Client: The target is an ASCH domain-containing protein from Cytophagales, with this sequence: MATNKNRVKKYIAESINLEDIYYESILSKTKTTTIRIGYVIFNDITTNLTFNSKPTIKAIIKKLDYSKTFRALDKNDAVNDGYESVDKLKNDLKKYYPDIEDDSPLTIITFLPL

The starting nanobody, numbered sequentially along its chain, is: QVQLQESGGGLVQAGGSLRLSCKASGITISSYYMTWYRQAPGKERELVALISRGGGTTTVDSVKGRFTISRDNVQNTVYLEMNNLKPEDTAVYYCNALTIYSGEEYWGQGTQVTVSS

Predicted structure:
Amino acid sequence: MATNKNRVKKYIAESINLEDIYYESILSKTKTTTIRIGYVIFNDITTNLTFNSKPTIKAIIKKLDYSKTFRALDKNDAVNDGYESVDKLKNDLKKYYPDIEDDSPLTIITFLPL
Amino acid sequence: QVQLQESGGGLVQAGGSLRLSCKASGITISSYYMTWYRQAPGKERELVALISRGGGTTTVDSVKGRFTISRDNVQNTVYLEMNNLKPEDTAVYYCNALTIYSGEEYWGQGTQVTVSS
């Protein structure tokens, strides 16, 4: 039987939670995307970027890209996500998603702070 | 081809009102998130107000209570009602249409709003 580790989750998000370390890069627009495993959808394009210890940033969602798997991430994806290389982006994604696989589908969320 | 055509800008005294219109052709605005942006000289373009496909609206704090976005899907037109205008509202105002799932984004050419003191 197929294992649950490959089950794709569809998730309706009401906010985007981010590590505090990304706060300044988001404000400076060096980081314009965030990447989630599976298929994330939103009911409204206005959302909150939330942090553990930083103020909430109101934002709009500019794009939801469902076309990429983990294997398919490229340099442009990494740069938009605030990383200098695909390898650094992928290493951090493995930290957040230890069970991520090359064929895991991703949602690339493009946002614009208000 | 898609066109967004803004109108209704002009010169107005502080405390006055204007209503901007954005007539769309080549798209059906009911399928789009519609947004007004503005850009003052020497500043970055900033979002002012947005209306979702379902009619929910968001306005930025600097214009909250003074500006209202609305749309008429039958006339394929988006409006920005601007009240209690201040000199700092002086800018070119741009209409924007967005679909987030296909990544389509369209811009109008802008209409000048000038608020004299």

Consultant: All structures and binding effects discussed here are computed predictions, and none is an experimental measurement.

Client: What happens on changing the binder's serine 52 to tyrosine, in CDR2?

Consultant: Predicted affinity is lower. Ser52 has no lasting contact with the target, and the tyrosine variant cannot be placed reliably, so contacts offer no explanation. The ring may simply fit poorly here. The starting design remains the parent sequence, the one on which new variants are built.

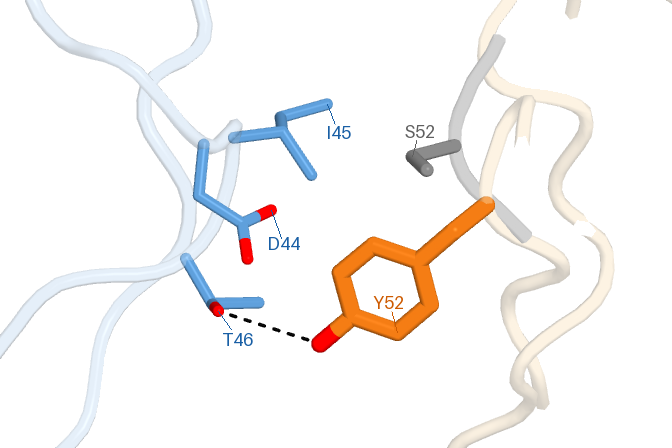
Serine 52 to tyrosine beside target Asp44, Ile45 and Thr46, with the old side chain gray, the new one orange and target residues blue. Each close-up shows one of several predicted models, with close polar atoms joined by dashes; the description keeps to bonds found in a majority of the models.

Client: And glutamate 105 to leucine, in CDR3?

Consultant: That replacement is expected to reduce affinity. Glu105 forms a salt bridge with the target's Lys62, which uncharged leucine cannot do. Losing that pairing is a plausible cause, although the variant's binding geometry is uncertain. Glutamate stays.

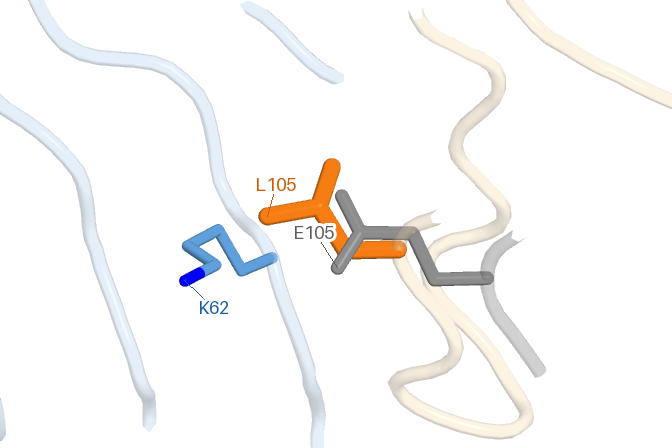
Glutamate 105 to leucine, shown with target Lys62.

Client: How about tyrosine 33 to phenylalanine in CDR1, together with leucine 50 to tryptophan in CDR2?

Consultant: The pair scores below the parent sequence and is dropped. Both original residues rest against the target's Ile45, while the variant has no dependable placement. Tryptophan could crowd that shared spot, or the tyrosine hydroxyl could matter, but the two effects cannot be separated.

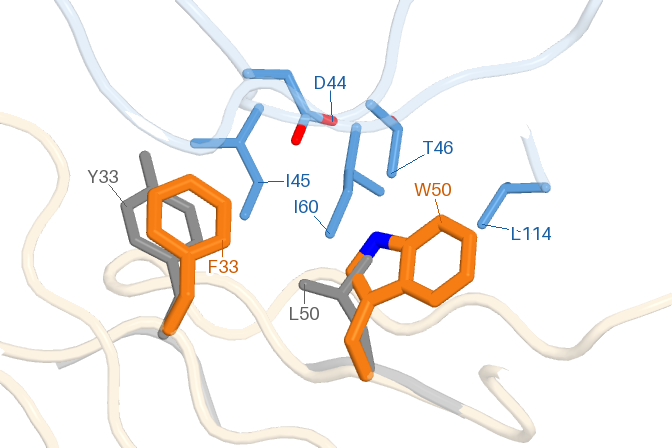
Tyrosine 33 to phenylalanine and leucine 50 to tryptophan, overlaid on the parent's pose near target Ile45 and Ile60.

Client: What about leucine 50 to glutamate by itself?

Consultant: It is predicted to be damaging, so leucine is retained. Leu50 makes a nonpolar contact with the target's Ile45. Where the glutamate would sit is unclear, but pulling a charged group out of water to lie against an isoleucine is probably costly.

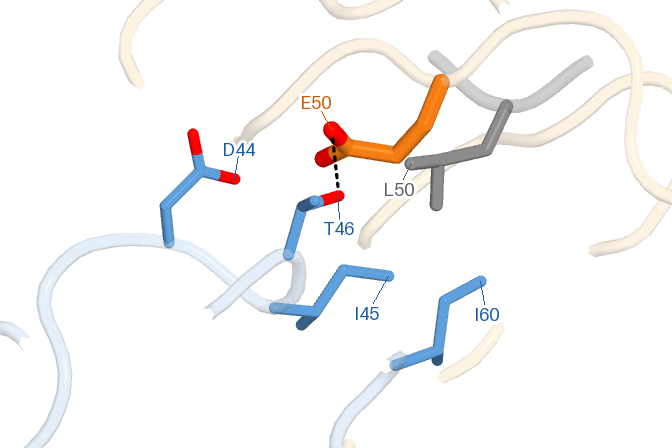
Leucine 50 to glutamate, with target Asp44, Ile45, Thr46 and Ile60.

Client: In CDR3, what does leucine 98 to tyrosine do?

Consultant: Predicted affinity is higher, and Tyr98 enters the parent sequence. Like leucine, it lies against the target's Lys62, but it also hydrogen-bonds to the backbone of target Ile61. Adding a polar anchor while preserving the packing likely explains the gain. Elsewhere, binder Leu47 shifts from target Leu114 to Leu112, and binder Thr58 trades its packing against target Thr46 for a hydrogen bond.

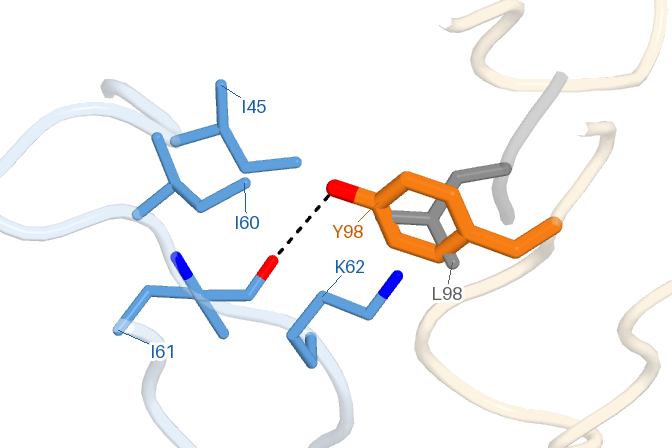
Leucine 98 to tyrosine, with target Ile45, Ile60, Ile61 and Lys62.

Client: And isoleucine 100 to valine, in the same loop?

Consultant: This is predicted to be tolerated, with essentially no change. Ile100 now touches the target's Lys62 and Lys63, whereas valine touches Lys63 and Leu64. Both keep a main-chain hydrogen bond to the backbone of target Leu64, which may be why the smaller nonpolar residue serves about as well. The parent sequence keeps isoleucine.

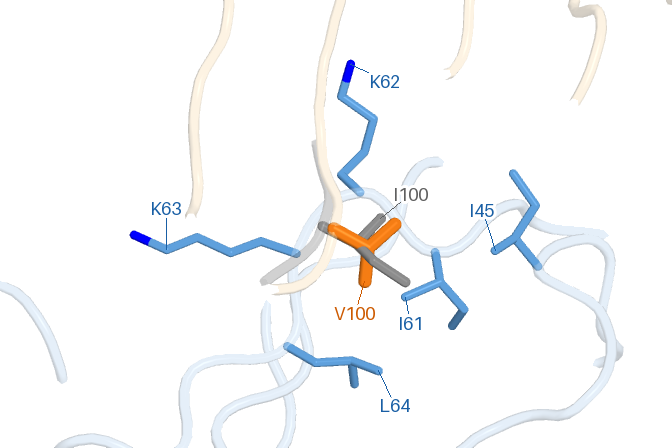
Isoleucine 100 to valine, alongside target Lys62, Lys63 and Leu64.

Client: Suppose we return tyrosine 98 to leucine and change its neighbor, threonine 99, to serine.

Consultant: That variant is predicted to destabilize the complex and is set aside. Leucine cannot make tyrosine's side-chain hydrogen bond to target Ile61, while Thr99 only grazes target Lys62. The earlier comparison at position 98 points toward the lost tyrosine, but the new contacts are uncertain and serine may contribute.

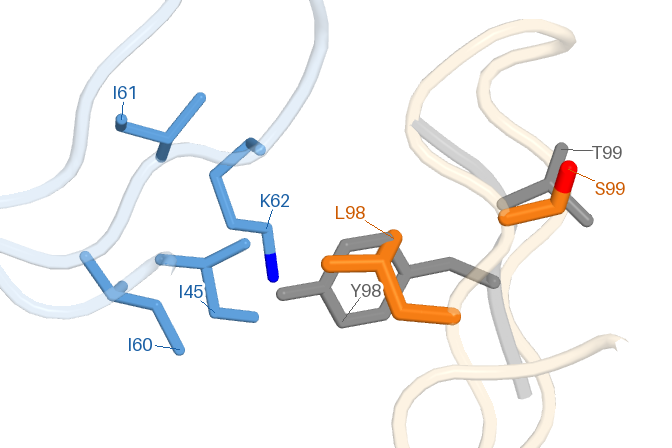
Tyrosine 98 to leucine and threonine 99 to serine, near target Ile61 and Lys62.

Client: How does isoleucine 100 to glutamate fare?

Consultant: Predicted affinity is far lower, so isoleucine stays. Because Ile100 lies against the target's Lys62 and Lys63, an acid might seem a natural partner, yet no reliable arrangement emerges for it. Much of a lysine side chain is hydrocarbon, and my inference is that this site calls for nonpolar packing despite the nearby charges.

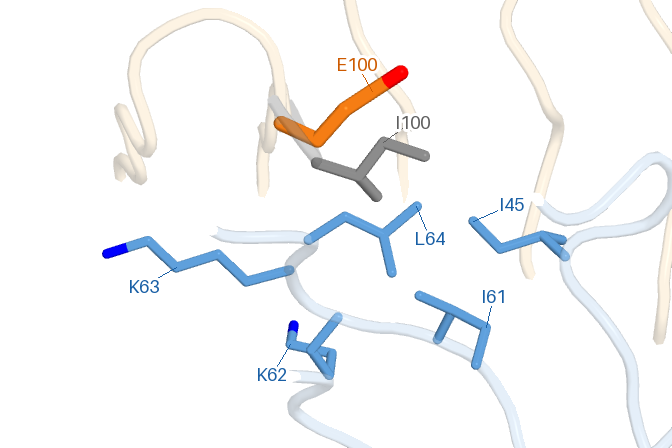
Isoleucine 100 to glutamate, overlaid on the parent's pose with target Ile45 and Ile61 through Leu64.

Client: Back in CDR2, what about serine 52 to arginine?

Consultant: This replacement is expected to enhance affinity and is carried forward. Where serine has no steady partner, arginine forms a salt bridge with the target's Asp44, lies along Ile45 and hydrogen-bonds to Thr46. Binder Thr58 gives up its own hydrogen bond to that threonine. A long hydrocarbon stem with a positive tip seems well matched to an isoleucine beside an acid, and the tyrosine tried earlier lacks that charge.

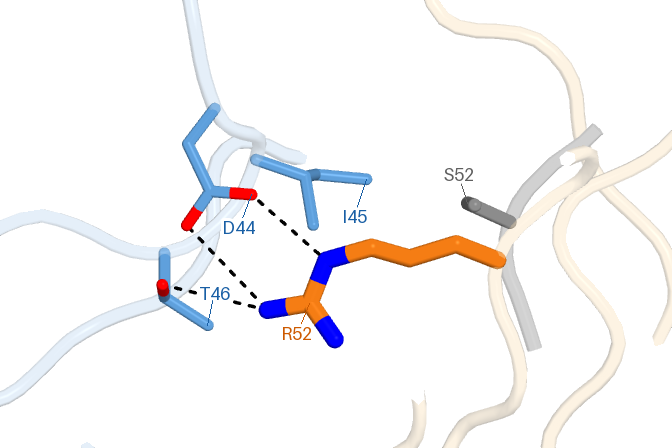
Serine 52 to arginine, with target Asp44, Ile45 and Thr46.

Client: What comes of combining tyrosine 33 to isoleucine with isoleucine 100 to leucine?

Consultant: The combination is predicted to be advantageous and becomes the parent sequence. Ile33 preserves tyrosine's contact with target Ile45. In the preceding parent, Ile100 touches target Ile61 and Lys62; Leu100 touches Ile45 and Ile61, keeping the backbone bond to Leu64.

Farther away, binder Leu47 regains target Leu114, binder Leu50 reaches target Ile60, and the binder's framework Asp61 forms a salt bridge with target Lys58. The nonpolar surfaces may fit together more closely, though neither replacement can take the credit alone.

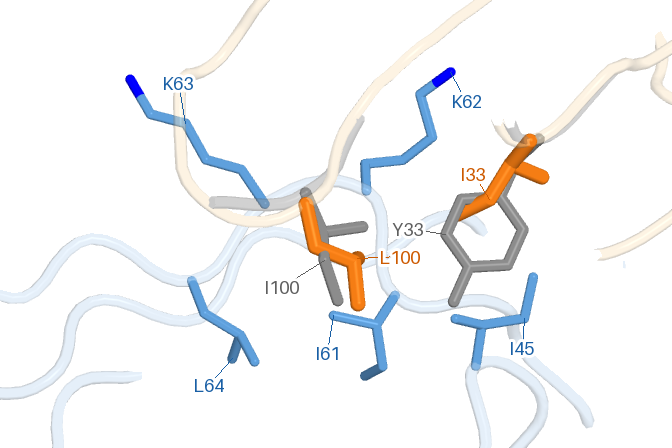
Tyrosine 33 to isoleucine and isoleucine 100 to leucine, with target Ile45 and Ile61 through Leu64.

Client: And leucine 100 to glutamine?

Consultant: It scores far below the parent sequence, and leucine remains. Glutamine only brushes the target's Ile45, Ile61 and Lys62. Leucine's close packing and the backbone bond to target Leu64 are gone, as is the bridge from binder Asp61 to target Lys58. Together with the glutamate result, this suggests that a polar side chain suits this position poorly even when uncharged.

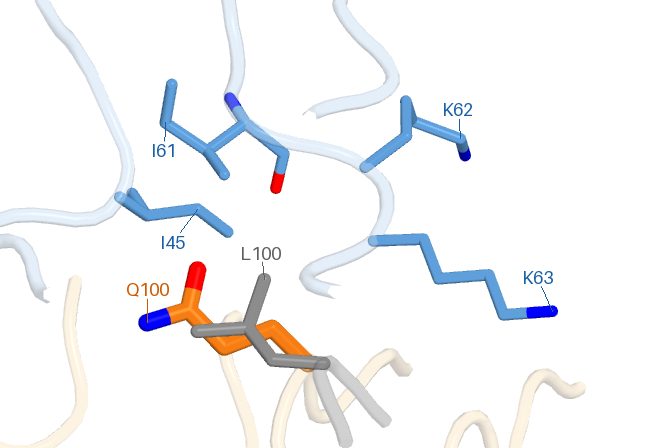
Leucine 100 to glutamine, near target Ile45, Ile61 and Lys62.

Client: What is the effect of leucine 50 to valine?

Consultant: Predicted affinity is about the same. Leucine spans the target's Ile45 and Ile60, while the shorter valine reaches only Ile60. Contact with Ile45 appears dispensable from this position, perhaps because binder Ile33, Arg52 and Leu100 also cover it. The parent sequence is unchanged.

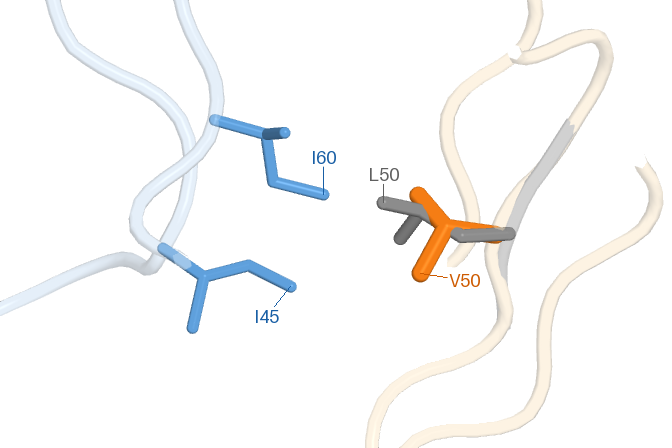
Leucine 50 to valine, with target Ile45 and Ile60.

Client: How about arginine 52 to methionine?

Consultant: That is expected to reduce affinity sharply, so arginine is kept. Methionine is long and might imitate arginine's contact with target Ile45, but it cannot form the salt bridge to Asp44. The variant has no trustworthy placement, so it is only an inference that length without charge is insufficient.

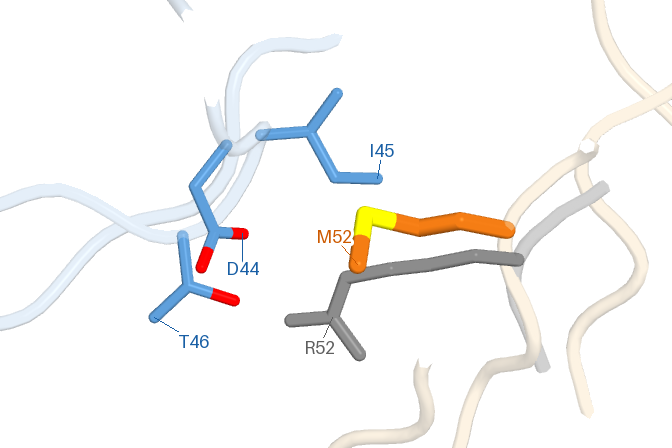
Arginine 52 to methionine, beside target Asp44, Ile45 and Thr46.

Client: What if leucine 50 to histidine is paired with tyrosine 98 to glycine?

Consultant: Together they are predicted to destabilize the complex severely, and neither is adopted. Histidine brings a polar ring to where Leu50 meets the target's Ile45 and Ile60. Glycine removes the side chain that bonds to target Ile61 and leans on Lys62, and it may loosen CDR3. Either could be responsible, and the variant's own contacts are unresolved.

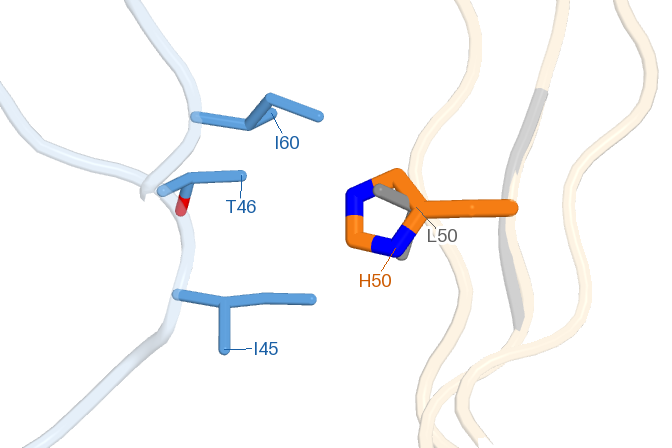
Leucine 50 to histidine, overlaid on the parent's pose with target Ile45, Thr46 and Ile60.

Client: And arginine 52 to lysine with leucine 100 to isoleucine?

Consultant: This variant scores far below the parent sequence, which stands. The contacts do not readily explain so large a drop. Lysine keeps arginine's interactions with target Asp44 and Ile45 and adds a hydrogen bond to Thr46. Isoleucine keeps leucine's contacts, including the backbone bond, and adds target Lys62.

Binder Thr58 switches from packing to hydrogen bonding with target Thr46, and binder Asp61 loses its bridge to target Lys58. That loss may contribute, but neither replacement can be singled out.

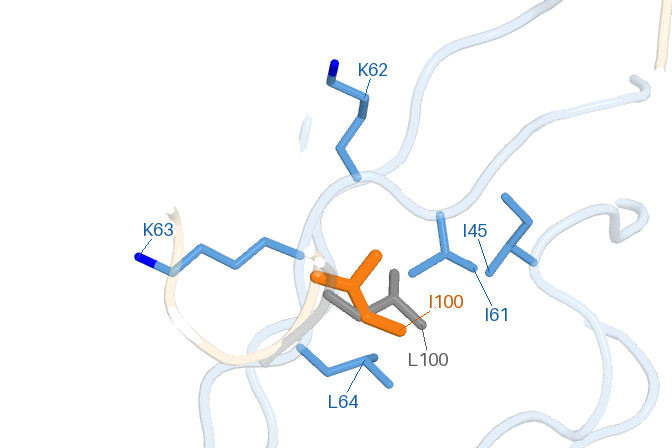
Leucine 100 to isoleucine, with target Ile45 and Ile61 through Leu64.

Client: What about arginine 52 to histidine, along with glycine 103 to glutamate in CDR3?

Consultant: The pair is predicted to be highly damaging and is not kept. Histidine is shorter than arginine and mostly neutral, so it is probably a poor partner for target Asp44. Gly103 only skims target Lys63, though replacing a glycine can alter a loop's shape. Without a dependable structure for the variant, their shares of the loss are unknown.

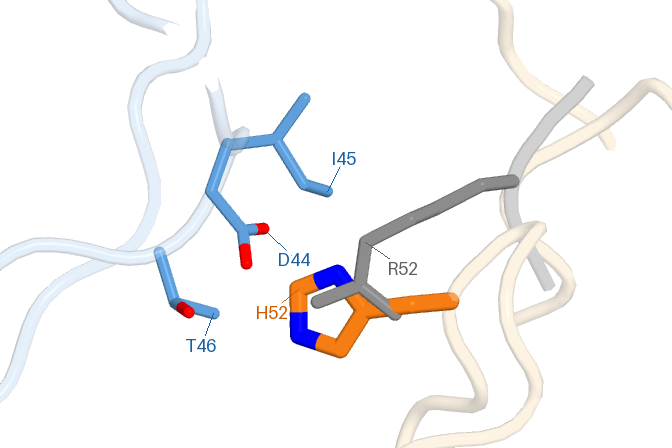
Arginine 52 to histidine, near target Asp44, Ile45 and Thr46.

Client: What does arginine 52 to glutamate do?

Consultant: Predicted affinity is much lower, and arginine stays. Glutamate still rests against target Ile45, but it places a negative charge close to Asp44, where arginine makes a salt bridge. The link between binder Asp61 and target Lys58 also disappears. Turning attraction into repulsion is the likely cause.

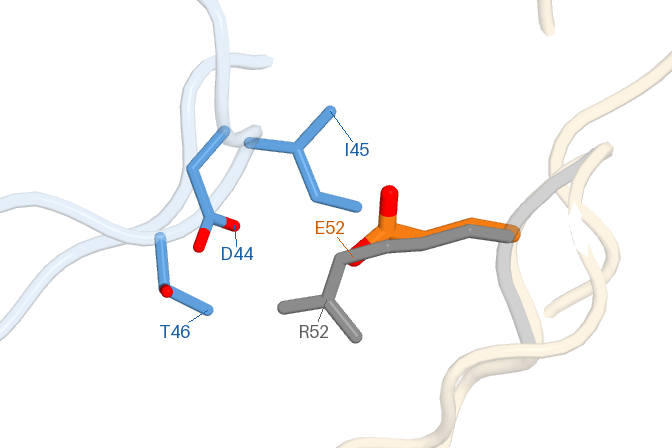
Arginine 52 to glutamate, with target Asp44, Ile45 and Thr46.

Client: Which design comes out best overall?

Consultant: The one carrying tyrosine 33 to isoleucine, serine 52 to arginine, leucine 98 to tyrosine and isoleucine 100 to leucine. It scores far above the starting design, and its interface is predicted with moderate confidence. Its sequence is: QVQLQESGGGLVQAGGSLRLSCKASGITISSYIMTWYRQAPGKERELVALIRRGGGTTTVDSVKGRFTISRDNVQNTVYLEMNNLKPEDTAVYYCNAYTLYSGEEYWGQGTQVTVSS

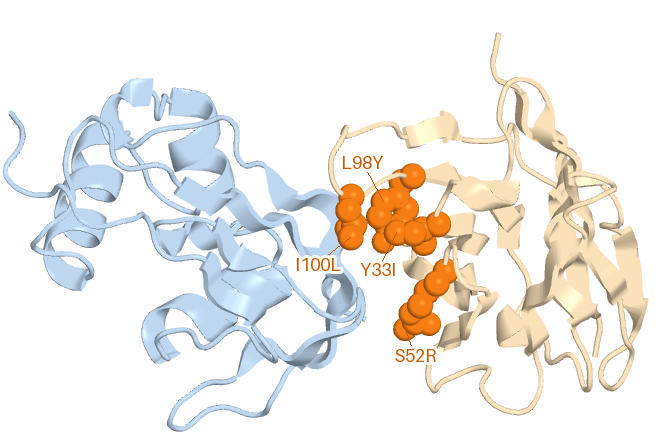
The whole final complex, with the target pale blue, the binder pale orange and side chains that differ from the start as orange spheres.

Client: So what does this target want from a binder?

Consultant: The predictions favor a nonpolar center over the target's Ile45, Ile60 and Ile61, supplied by binder Ile33, Leu47, Leu50 and Leu100, with valine tolerated at 50. CDR3 holds the backbone of a target strand, through Tyr98's side chain at Ile61 and Leu100's main chain at Leu64. Binder Tyr101 covers target Leu64 and Tyr66, and framework Tyr37 meets target Lys62 and Leu112, though no variant tests either.

Around that center, the predictions favor complementary charges, especially binder Arg52 facing target Asp44 and binder Glu105 facing target Lys62. The binder's Glu44 and Asp61 add modelled bridges to target Lys29 and Lys58, respectively.

They argue against glutamate or glutamine at binder position 100, an acid at 50, and giving up Arg52, Tyr98 or Glu105. Rings at 50 are suspect, but appear only alongside other replacements. Even conservative replacements deserve caution, since lysine at 52 with isoleucine at 100 preserves most contacts yet has far lower predicted affinity.